# A nanobody against the helical face of cytochrome b562

A methionine lies exposed on one helix of soluble cytochrome b562 from Escherichia coli, a greasy spot amid lysines, glutamines and acidic side chains. This series of nanobody variants was ranked against the surface around it. All structures and binding effects were computed predictions, and nothing was measured experimentally.

Target sequence: MAEELDESMQVLARNMSVLQSSMDKKELLEALDRMDDAVDESMKRLPESISPADEEGKNDYIKELQKLEKEIMLAKQKVLSGQLSDIPDSVNKMNKIRVEGHDKFR

Starting nanobody: EVQLVESGGGLVQPGGSLTLSCAASGFTVSSYAMAWYRQAPGKKRELVAAILESGSPGYMDSVKGRFTISRDNAKNSVYLQMNSLRAEDTAVYYCARHPGDSSGTRSWGQGTLVTVSS

The predicted pose of the binder on its target:
């Protein structure tokens, strides 16, 4: 349903805020894991703006989520290796993808 | 076709040890960051350990010093040595290949169950 996709977008926004404000490795990894789950949930459902018969729209939506998943995975690697000062740059990239996707697939 | 096959799970007592194996095919393990995730009953999946393309490892704090991720390029395999196991380590453990520059999604194995119980 549309409410579940909106919840997933809210999860992404809340946890990006954690990524911007925390210097704690455990908090950062937990936030990234929650974002990872939110992207996985978003891939299971099409937004109402995309018809089930619209193959191009479906592919574009999945590609945007894949971009976001890649940035989440890269951020996880930074946190595991102790490169916490690089996390704000990761959040900027994720947020651009999230906002672009929201505008495109509302 | 990309395939990841985990093995080595089982039932073990607290304080015990297990070695998990992840046999990869369809790609070269040293060309990607590889990881172990776990999912305990009723919980969300969490990243446990990763090994970068360079061979540099990383661990979540709760397993650091007890778990070791390693890679054998000749066997195209990744391992997780788990020592000093605790009840909270009980989970299905998944091997994953993180996305590279041109790959779009993470690839998963089917998982191997580790149960730590008296």
């Amino acid at each position: 349903m549309a409410e579940e996709l909106d919840e997933s977008m809210q999860v992404l926004a809340r946890n990006m805020s954690v990524l911007q404000s925390s210097m704690d490795k455990k908090e950062l990894l937990e936030a990234l894991d929650r974002m990872d789950d939110a992207v996985d949930e978003s891939m299971k459902r099409l937004p109402e703006s995309i018809s089930p018969a619209d193959e191009e729209g479906k592919n574009d939506y999945i590609k945007e989520l894949q971009k976001l998943e890649k940035e989440i995975m890269l951020a996880k690697q930074k946190v595991l290796s102790g490169q916490l000062s690089d996390i704000p740059d990761s959040v900027n990239k994720m947020n651009k993808i999230r906002v672009e996707g929201h505008d495109k697939f509302r | 076709e990309v395939q990841l096959v985990e093995s080595g799970g089982g039932l073990v007592q607290p304080g015990g040890s297990l070695t998990l194996s992840c046999a990869a095919s369809g790609f070269t393990v040293s060309s990607y960051a590889m990881a172990w995730y776990r999912q305990a009953p009723g919980k969300k999946r969490e990243l446990v350990a990763a090994i970068l393309e360079s061979g540099s490892p990383g661990y979540m704090d709760s397993v650091k010093g007890r778990f070791t991720i390693s890679r054998d390029n000749a066997k195209n395999s990744v391992y997780l040595q788990m020592n000093s196991l605790r009840a909270e380590d009980t989970a299905v453990y998944y091997c994953a290949r993180h996305p590279g520059d041109s790959s779009g999604t993470r690839s998963w194995g089917q998982g191997t169950l580790v149960t730590v119980s008296s």

Numbering is sequential along each chain and follows no antibody scheme. In the starting model, His98, Pro99 and Arg106 of the binder's CDR3 gathered around that methionine, target Met73. Framework Leu47 rested against target Lys76 and Leu80, while framework Lys44 and Arg45 paired with target Asp37 and Asp40. Each round was compared with the baseline, the best design up to that point.

## Round 1: Gly58Met and His98Ser

The predicted effect of Gly58Met in CDR2 with His98Ser in CDR3 was strongly detrimental to affinity. Gly58 had grazed target Leu80 and His98 had lain against target Met73, but the variant could not be placed reliably. Lost cover over the methionine or new bulk in CDR2 could have been responsible.

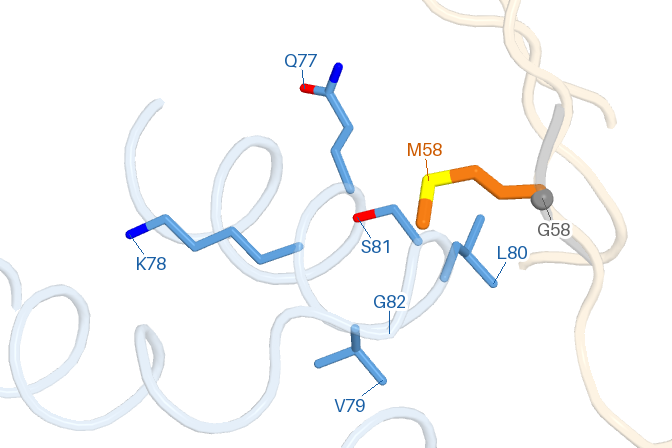
Gly58Met laid onto the earlier pose near target Gln77, Leu80 and Ser81, with the old side chain gray, the new one orange and target residues blue. Only one of the repeated predictions is pictured each time, with dashes for its possible hydrogen bonds; a bond that most other predictions lack is treated as absent in the text.

## Round 2: Ser102Gly

When Ser102Gly was modeled in CDR3, the complex was stabilized, and the variant became the baseline. The serine had no lasting partner, whereas the glycine backbone hydrogen-bonded to target Gln66, perhaps because glycine allows turns that other residues resist. The binder also shifted: its Ala33 met target Met73, its Pro99 left target Lys70 and Met73, and its Arg45 traded target Asp40 for Asp33.

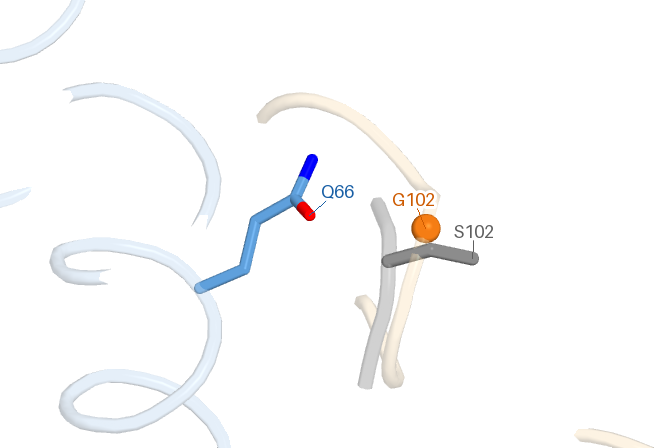
Ser102Gly beside target Gln66, with the old binder laid onto the new pose.

## Round 3: Ser103Gly

With Ser103Gly in CDR3, the binder was predicted to bind about as well as before, and the baseline stayed. Ser103 had only brushed target Gln66. The new glycine made a backbone hydrogen bond to it, but binder Gly102 lost its own, so the bond seemed simply to have moved along the loop.

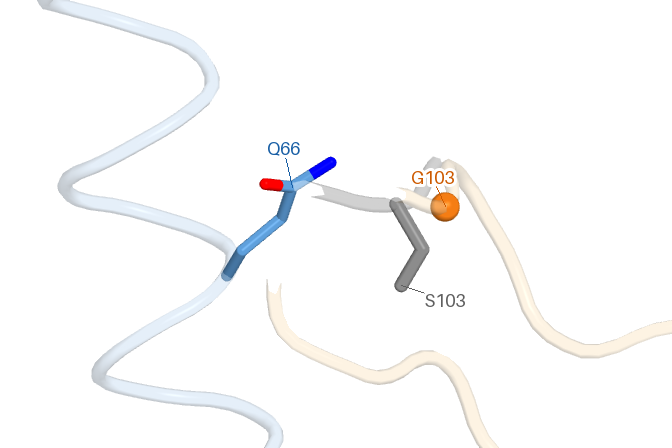
Ser103Gly beside target Gln66.

## Round 4: Thr105Lys

Once Thr105Lys was made in CDR3, the binder was expected to grip far more loosely than the baseline. The threonine had nestled against target Asp40 and Met43, and the lysine variant found no dependable pose. A positive charge might look attractive beside an aspartate, but this spot probably needed a short, branched side chain.

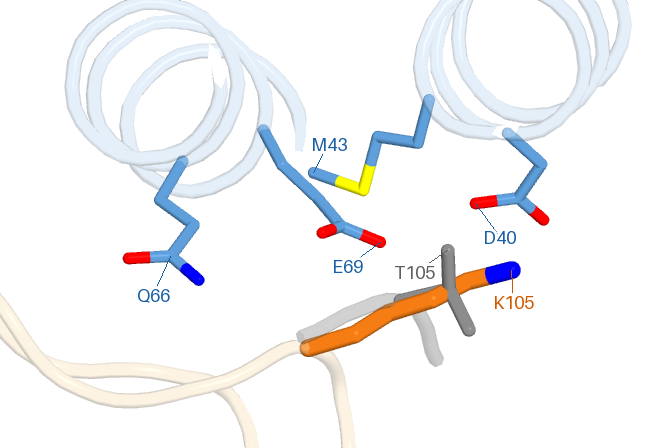
Thr105Lys with target Asp40, Met43, Gln66 and Glu69.

## Round 5: Ala33Leu and Arg106Lys

Predicted engagement by the variant carrying Ala33Leu in CDR1 and Arg106Lys in CDR3 waned sharply. Ala33 had touched target Met73, and Arg106 had formed salt bridges with target Asp33, Asp36, Asp37 and Asp40. No convincing complex emerged, and crowding by leucine could not be distinguished from loss of arginine's broad charged head.

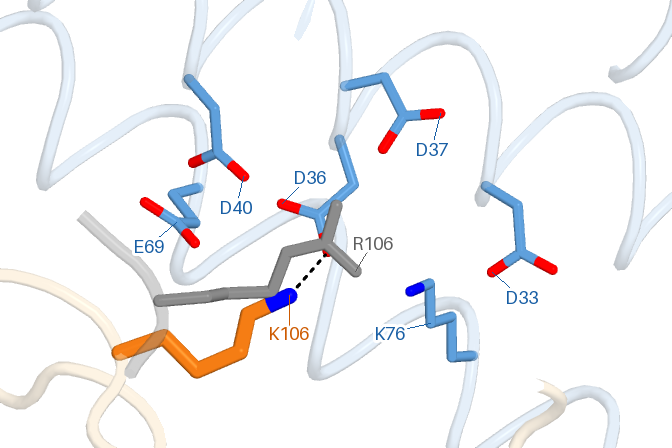
Arg106Lys among target Asp33, Asp36, Asp37, Asp40, Glu69 and Lys76.

## Round 6: Gly58Pro and Ser103Lys

The computed effect of Gly58Pro in CDR2 with Ser103Lys in CDR3 was beneficial, and both entered the baseline. Neither made a firm contact: Pro58 gave up glycine's faint touch on target Gln77 and Leu80, and Lys103 only skimmed target Asn59 and Gln66.

The pose moved, however. Binder Leu47 and Ala50 took over from Ala33 on target Met73, binder Lys44 gained a salt bridge to target Asp37 and escaped the like charge of target Arg34, and binder Tyr37 lost a hydrogen bond to target Lys76. The benefit was probably indirect and could not be assigned to either replacement.

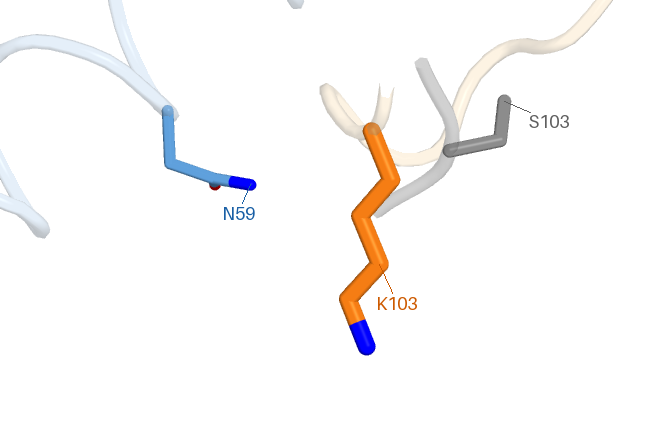
Ser103Lys near target Asn59, with the old binder laid onto the new pose.

## Round 7: Ala33Arg

Modeling Ala33Arg in CDR1 left the complex greatly destabilized. The alanine had sat just within reach of target Lys70 and Met73, and with arginine there the binder had no trustworthy placement. A long cation beside that lysine may have brought both crowding and repulsion.

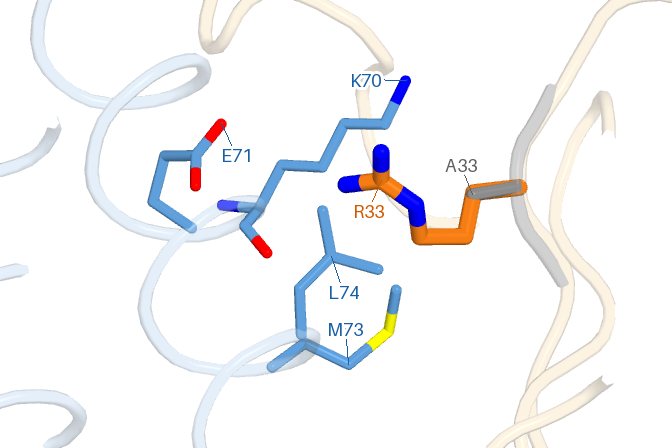
Ala33Arg laid onto the earlier pose near target Lys70, Glu71, Met73 and Leu74.

## Round 8: Pro99Ser

With Pro99Ser in CDR3, predicted binding was far worse. Proline had leaned on target Gln66, while serine hydrogen-bonded to target Glu69 through both backbone and side chain. Yet the pose shifted, and binder Asp101 lost its backbone bond to target Asn59. The new bonds apparently could not make up for the loop shape that proline had supported.

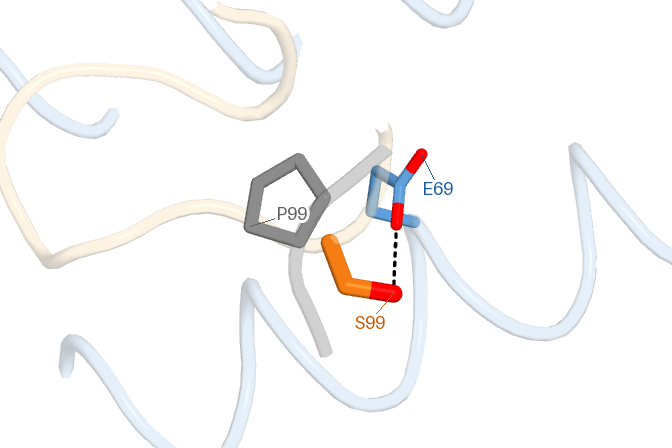
Pro99Ser beside target Glu69, with the old binder laid onto the new pose.

## Round 9: Ala33Lys

After Ala33Lys, the binder's expected grip was much looser than the baseline's. Alanine's light contact with target Lys70 and Met73 gave way to an uncertain pose. As with arginine, the likely trouble was length, positive charge or both at this CDR1 position.

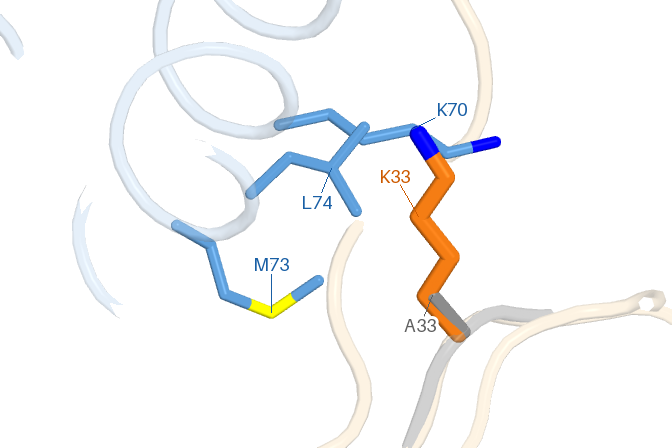
Ala33Lys laid onto the earlier pose near target Lys70, Met73 and Leu74.

## Round 10: His98Tyr

Modeled engagement by the His98Tyr variant intensified, and this CDR3 replacement was carried forward. Histidine had packed against target Met73 alone, whereas tyrosine kept that contact and also spread over target Glu69 and Lys70. Those charged residues have hydrocarbon stems, which together with the methionine plausibly made a good bed for the larger aromatic ring.

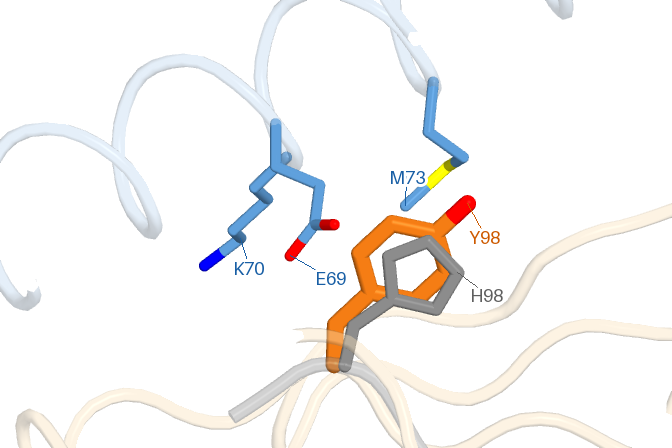
His98Tyr with target Glu69, Lys70 and Met73.

## Round 11: Asp101Arg

The effect of Asp101Arg in CDR3 on predicted affinity was severely detrimental. Asp101 had hydrogen-bonded to target Asn59 and Gln66, and the variant had no reliable pose. Because those were backbone bonds, the contacts did not explain why the side chain mattered so much.

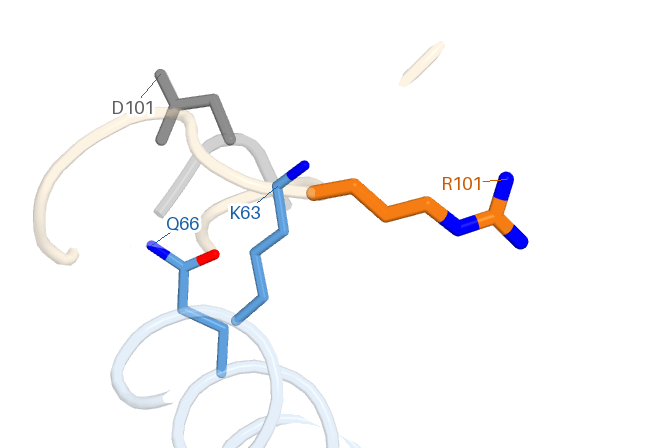
Asp101Arg laid onto the earlier pose near target Lys63 and Gln66.

## Round 12: Lys103Tyr and Arg106Lys

When Lys103Tyr and Arg106Lys were modeled together in CDR3, the complex was markedly destabilized. Lys103 had hardly reached target Ile62 and Gln66, while the tyrosine settled against target Lys58. Lys106 retained arginine's salt bridges to target Asp36, Asp40 and Glu69. Elsewhere, binder Ala33 and Tyr98 came off target Lys70, and binder Leu47 came off target Met73. That lost packing may explain the result, though either replacement could have caused it.

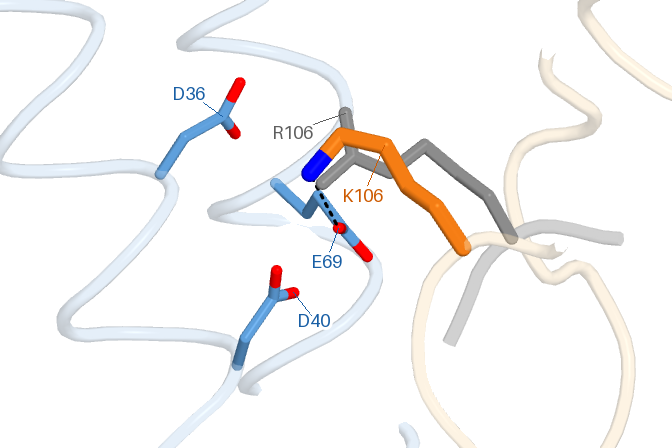
Arg106Lys with target Asp36, Asp40 and Glu69.

## Round 13: Tyr98Leu

With Tyr98Leu in place, the binder was predicted to bind far worse. The tyrosine had spanned target Glu69, Lys70 and Met73, but the leucine variant could not be positioned with confidence. Hydrophobicity alone seemed insufficient here, suggesting that the flat ring or its reach mattered.

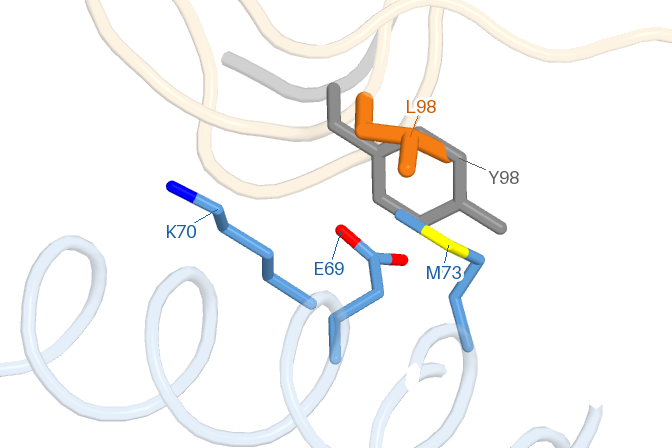
Tyr98Leu laid onto the earlier pose near target Glu69, Lys70 and Met73.

## Round 14: Arg106Tyr

Once Arg106Tyr was made, the computed grip slackened greatly. Arginine had bridged target Asp36, Asp40 and Glu69, and no credible pose survived its replacement. A neutral ring presumably left that acidic cluster without a countercharge.

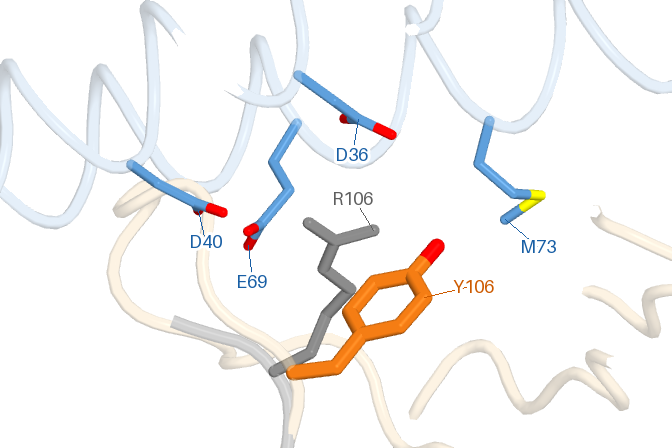
Arg106Tyr laid onto the earlier pose near target Asp36, Asp40, Glu69 and Met73.

## Round 15: Pro99Ala

Predicted engagement by the Pro99Ala variant fell steeply. Alanine scarcely met target Gln66, where proline had packed, and the binder moved. Its Gly100 gained a backbone bond to target Gln66 and its Thr105 settled on target Glu69, but its Asp101 lost backbone bonds to target Asn59 and Gln66, and its Leu47 left target Gln77. As with serine, this pointed to proline's ring as a brace for CDR3.

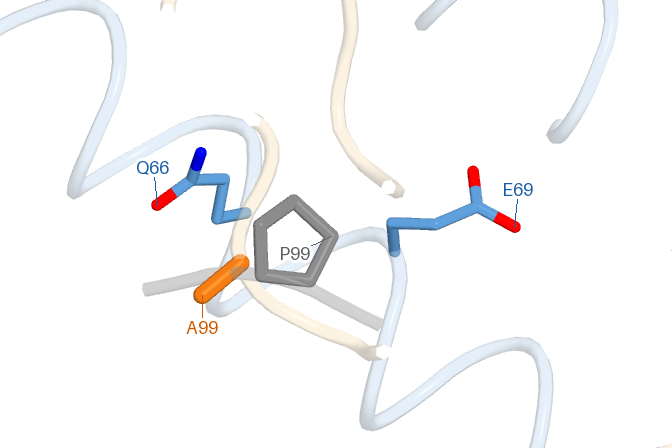
Pro99Ala with target Gln66 and Glu69.

## Round 16: Tyr98Asn and Arg106Lys

The expected effect of Tyr98Asn with Arg106Lys on affinity was heavily detrimental. The pair removed the ring lying over target Glu69, Lys70 and Met73 and altered the cation facing the acidic cluster, leaving no well-defined complex. The shares could not be separated, and Arg106Lys had only ever appeared alongside another replacement.

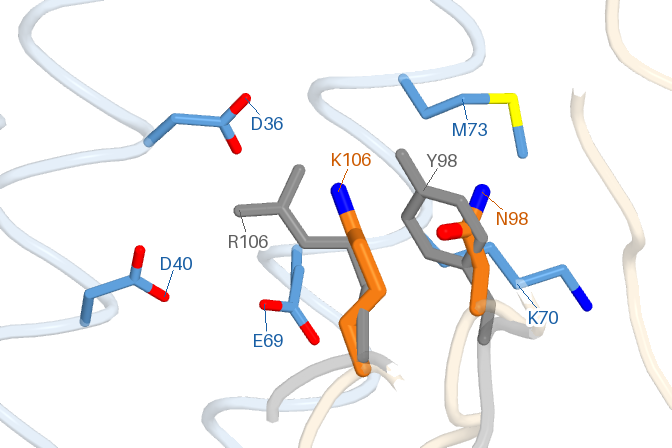
Tyr98Asn and Arg106Lys laid onto the earlier pose near target Asp36, Asp40, Glu69, Lys70 and Met73.

## Round 17: Arg106His

When Arg106His was modeled, the complex was much less stable. Histidine hydrogen-bonded to target Glu69 but made none of arginine's salt bridges, as might be expected of a shorter, mostly neutral side chain. Binder Tyr98 also lost target Lys70, and binder Thr105 lost both its packing on target Met43 and its hydrogen bond to target Glu69.

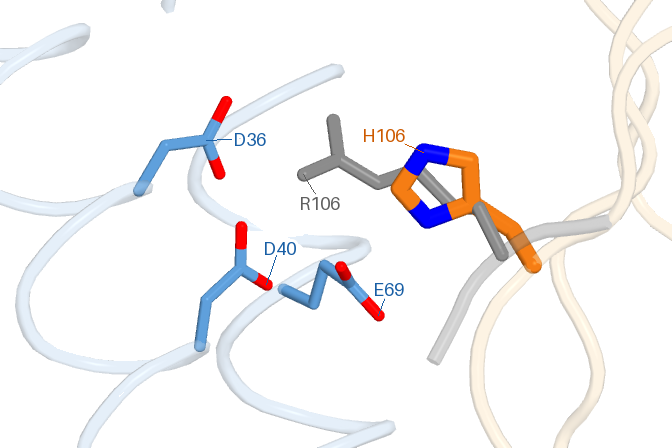
Arg106His with target Asp36, Asp40 and Glu69.

## Round 18: Gly102Gln

With Gly102Gln in CDR3, the binder was expected to bind far more weakly. The glycine backbone had bonded to target Gln66, and the glutamine variant had no secure placement. Since serine had also ranked below glycine, this turn probably worked best without a side chain.

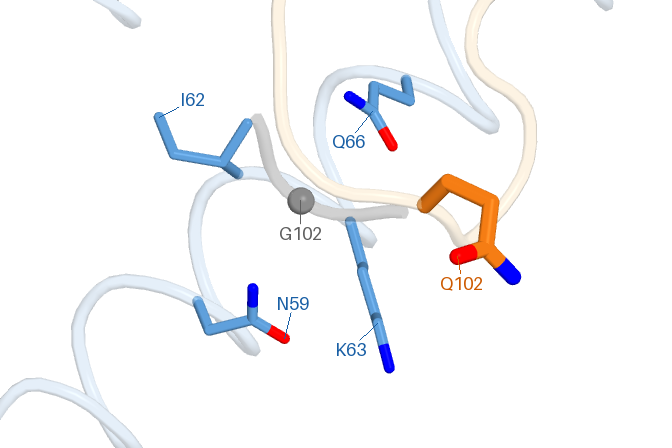
Gly102Gln laid onto the earlier pose near target Asn59, Ile62, Lys63 and Gln66.

## The best design and what the target wants

The best design was the baseline from round 10, carrying Gly58Pro, His98Tyr, Ser102Gly and Ser103Lys. It ranked far above the start, and its interface was predicted with confidence.

Final nanobody: EVQLVESGGGLVQPGGSLTLSCAASGFTVSSYAMAWYRQAPGKKRELVAAILESGSPPYMDSVKGRFTISRDNAKNSVYLQMNSLRAEDTAVYYCARYPGDGKGTRSWGQGTLVTVSS

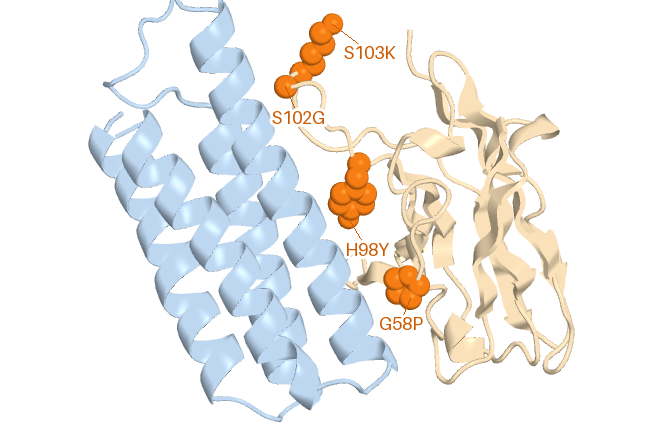
The whole final complex, with the target pale blue, the binder pale orange and the side chains that differ from the start as orange spheres.

The predictions favored an interface carried largely by CDR3. At binder position 98 they preferred an aromatic ring, tyrosine above histidine, lying across target Glu69, Lys70 and Met73. At 106 they preferred a long cation, arginine, reaching target Asp36, Asp40 and Glu69. Between these, Pro99 rested on target Gln66, the backbones of Asp101, Gly102 and Gly104 hydrogen-bonded to it, and compact Thr105 fitted against target Met43.

Outside that loop, binder Leu47, Ala50, Leu52 and Met60 supplied nonpolar contacts along the target helix from Met73 to Leu80, and binder Glu53 paired with target Lys70, although none of these positions was varied.

The predictions disfavored long cations at binder positions 33, 101 and 105, leucine at 98, tyrosine or histidine at 106, and the loss of Pro99 or Gly102. What they favored was a ring over the methionine, positive charge placed at the acidic cluster, and a loop shaped to offer its backbone to target Gln66.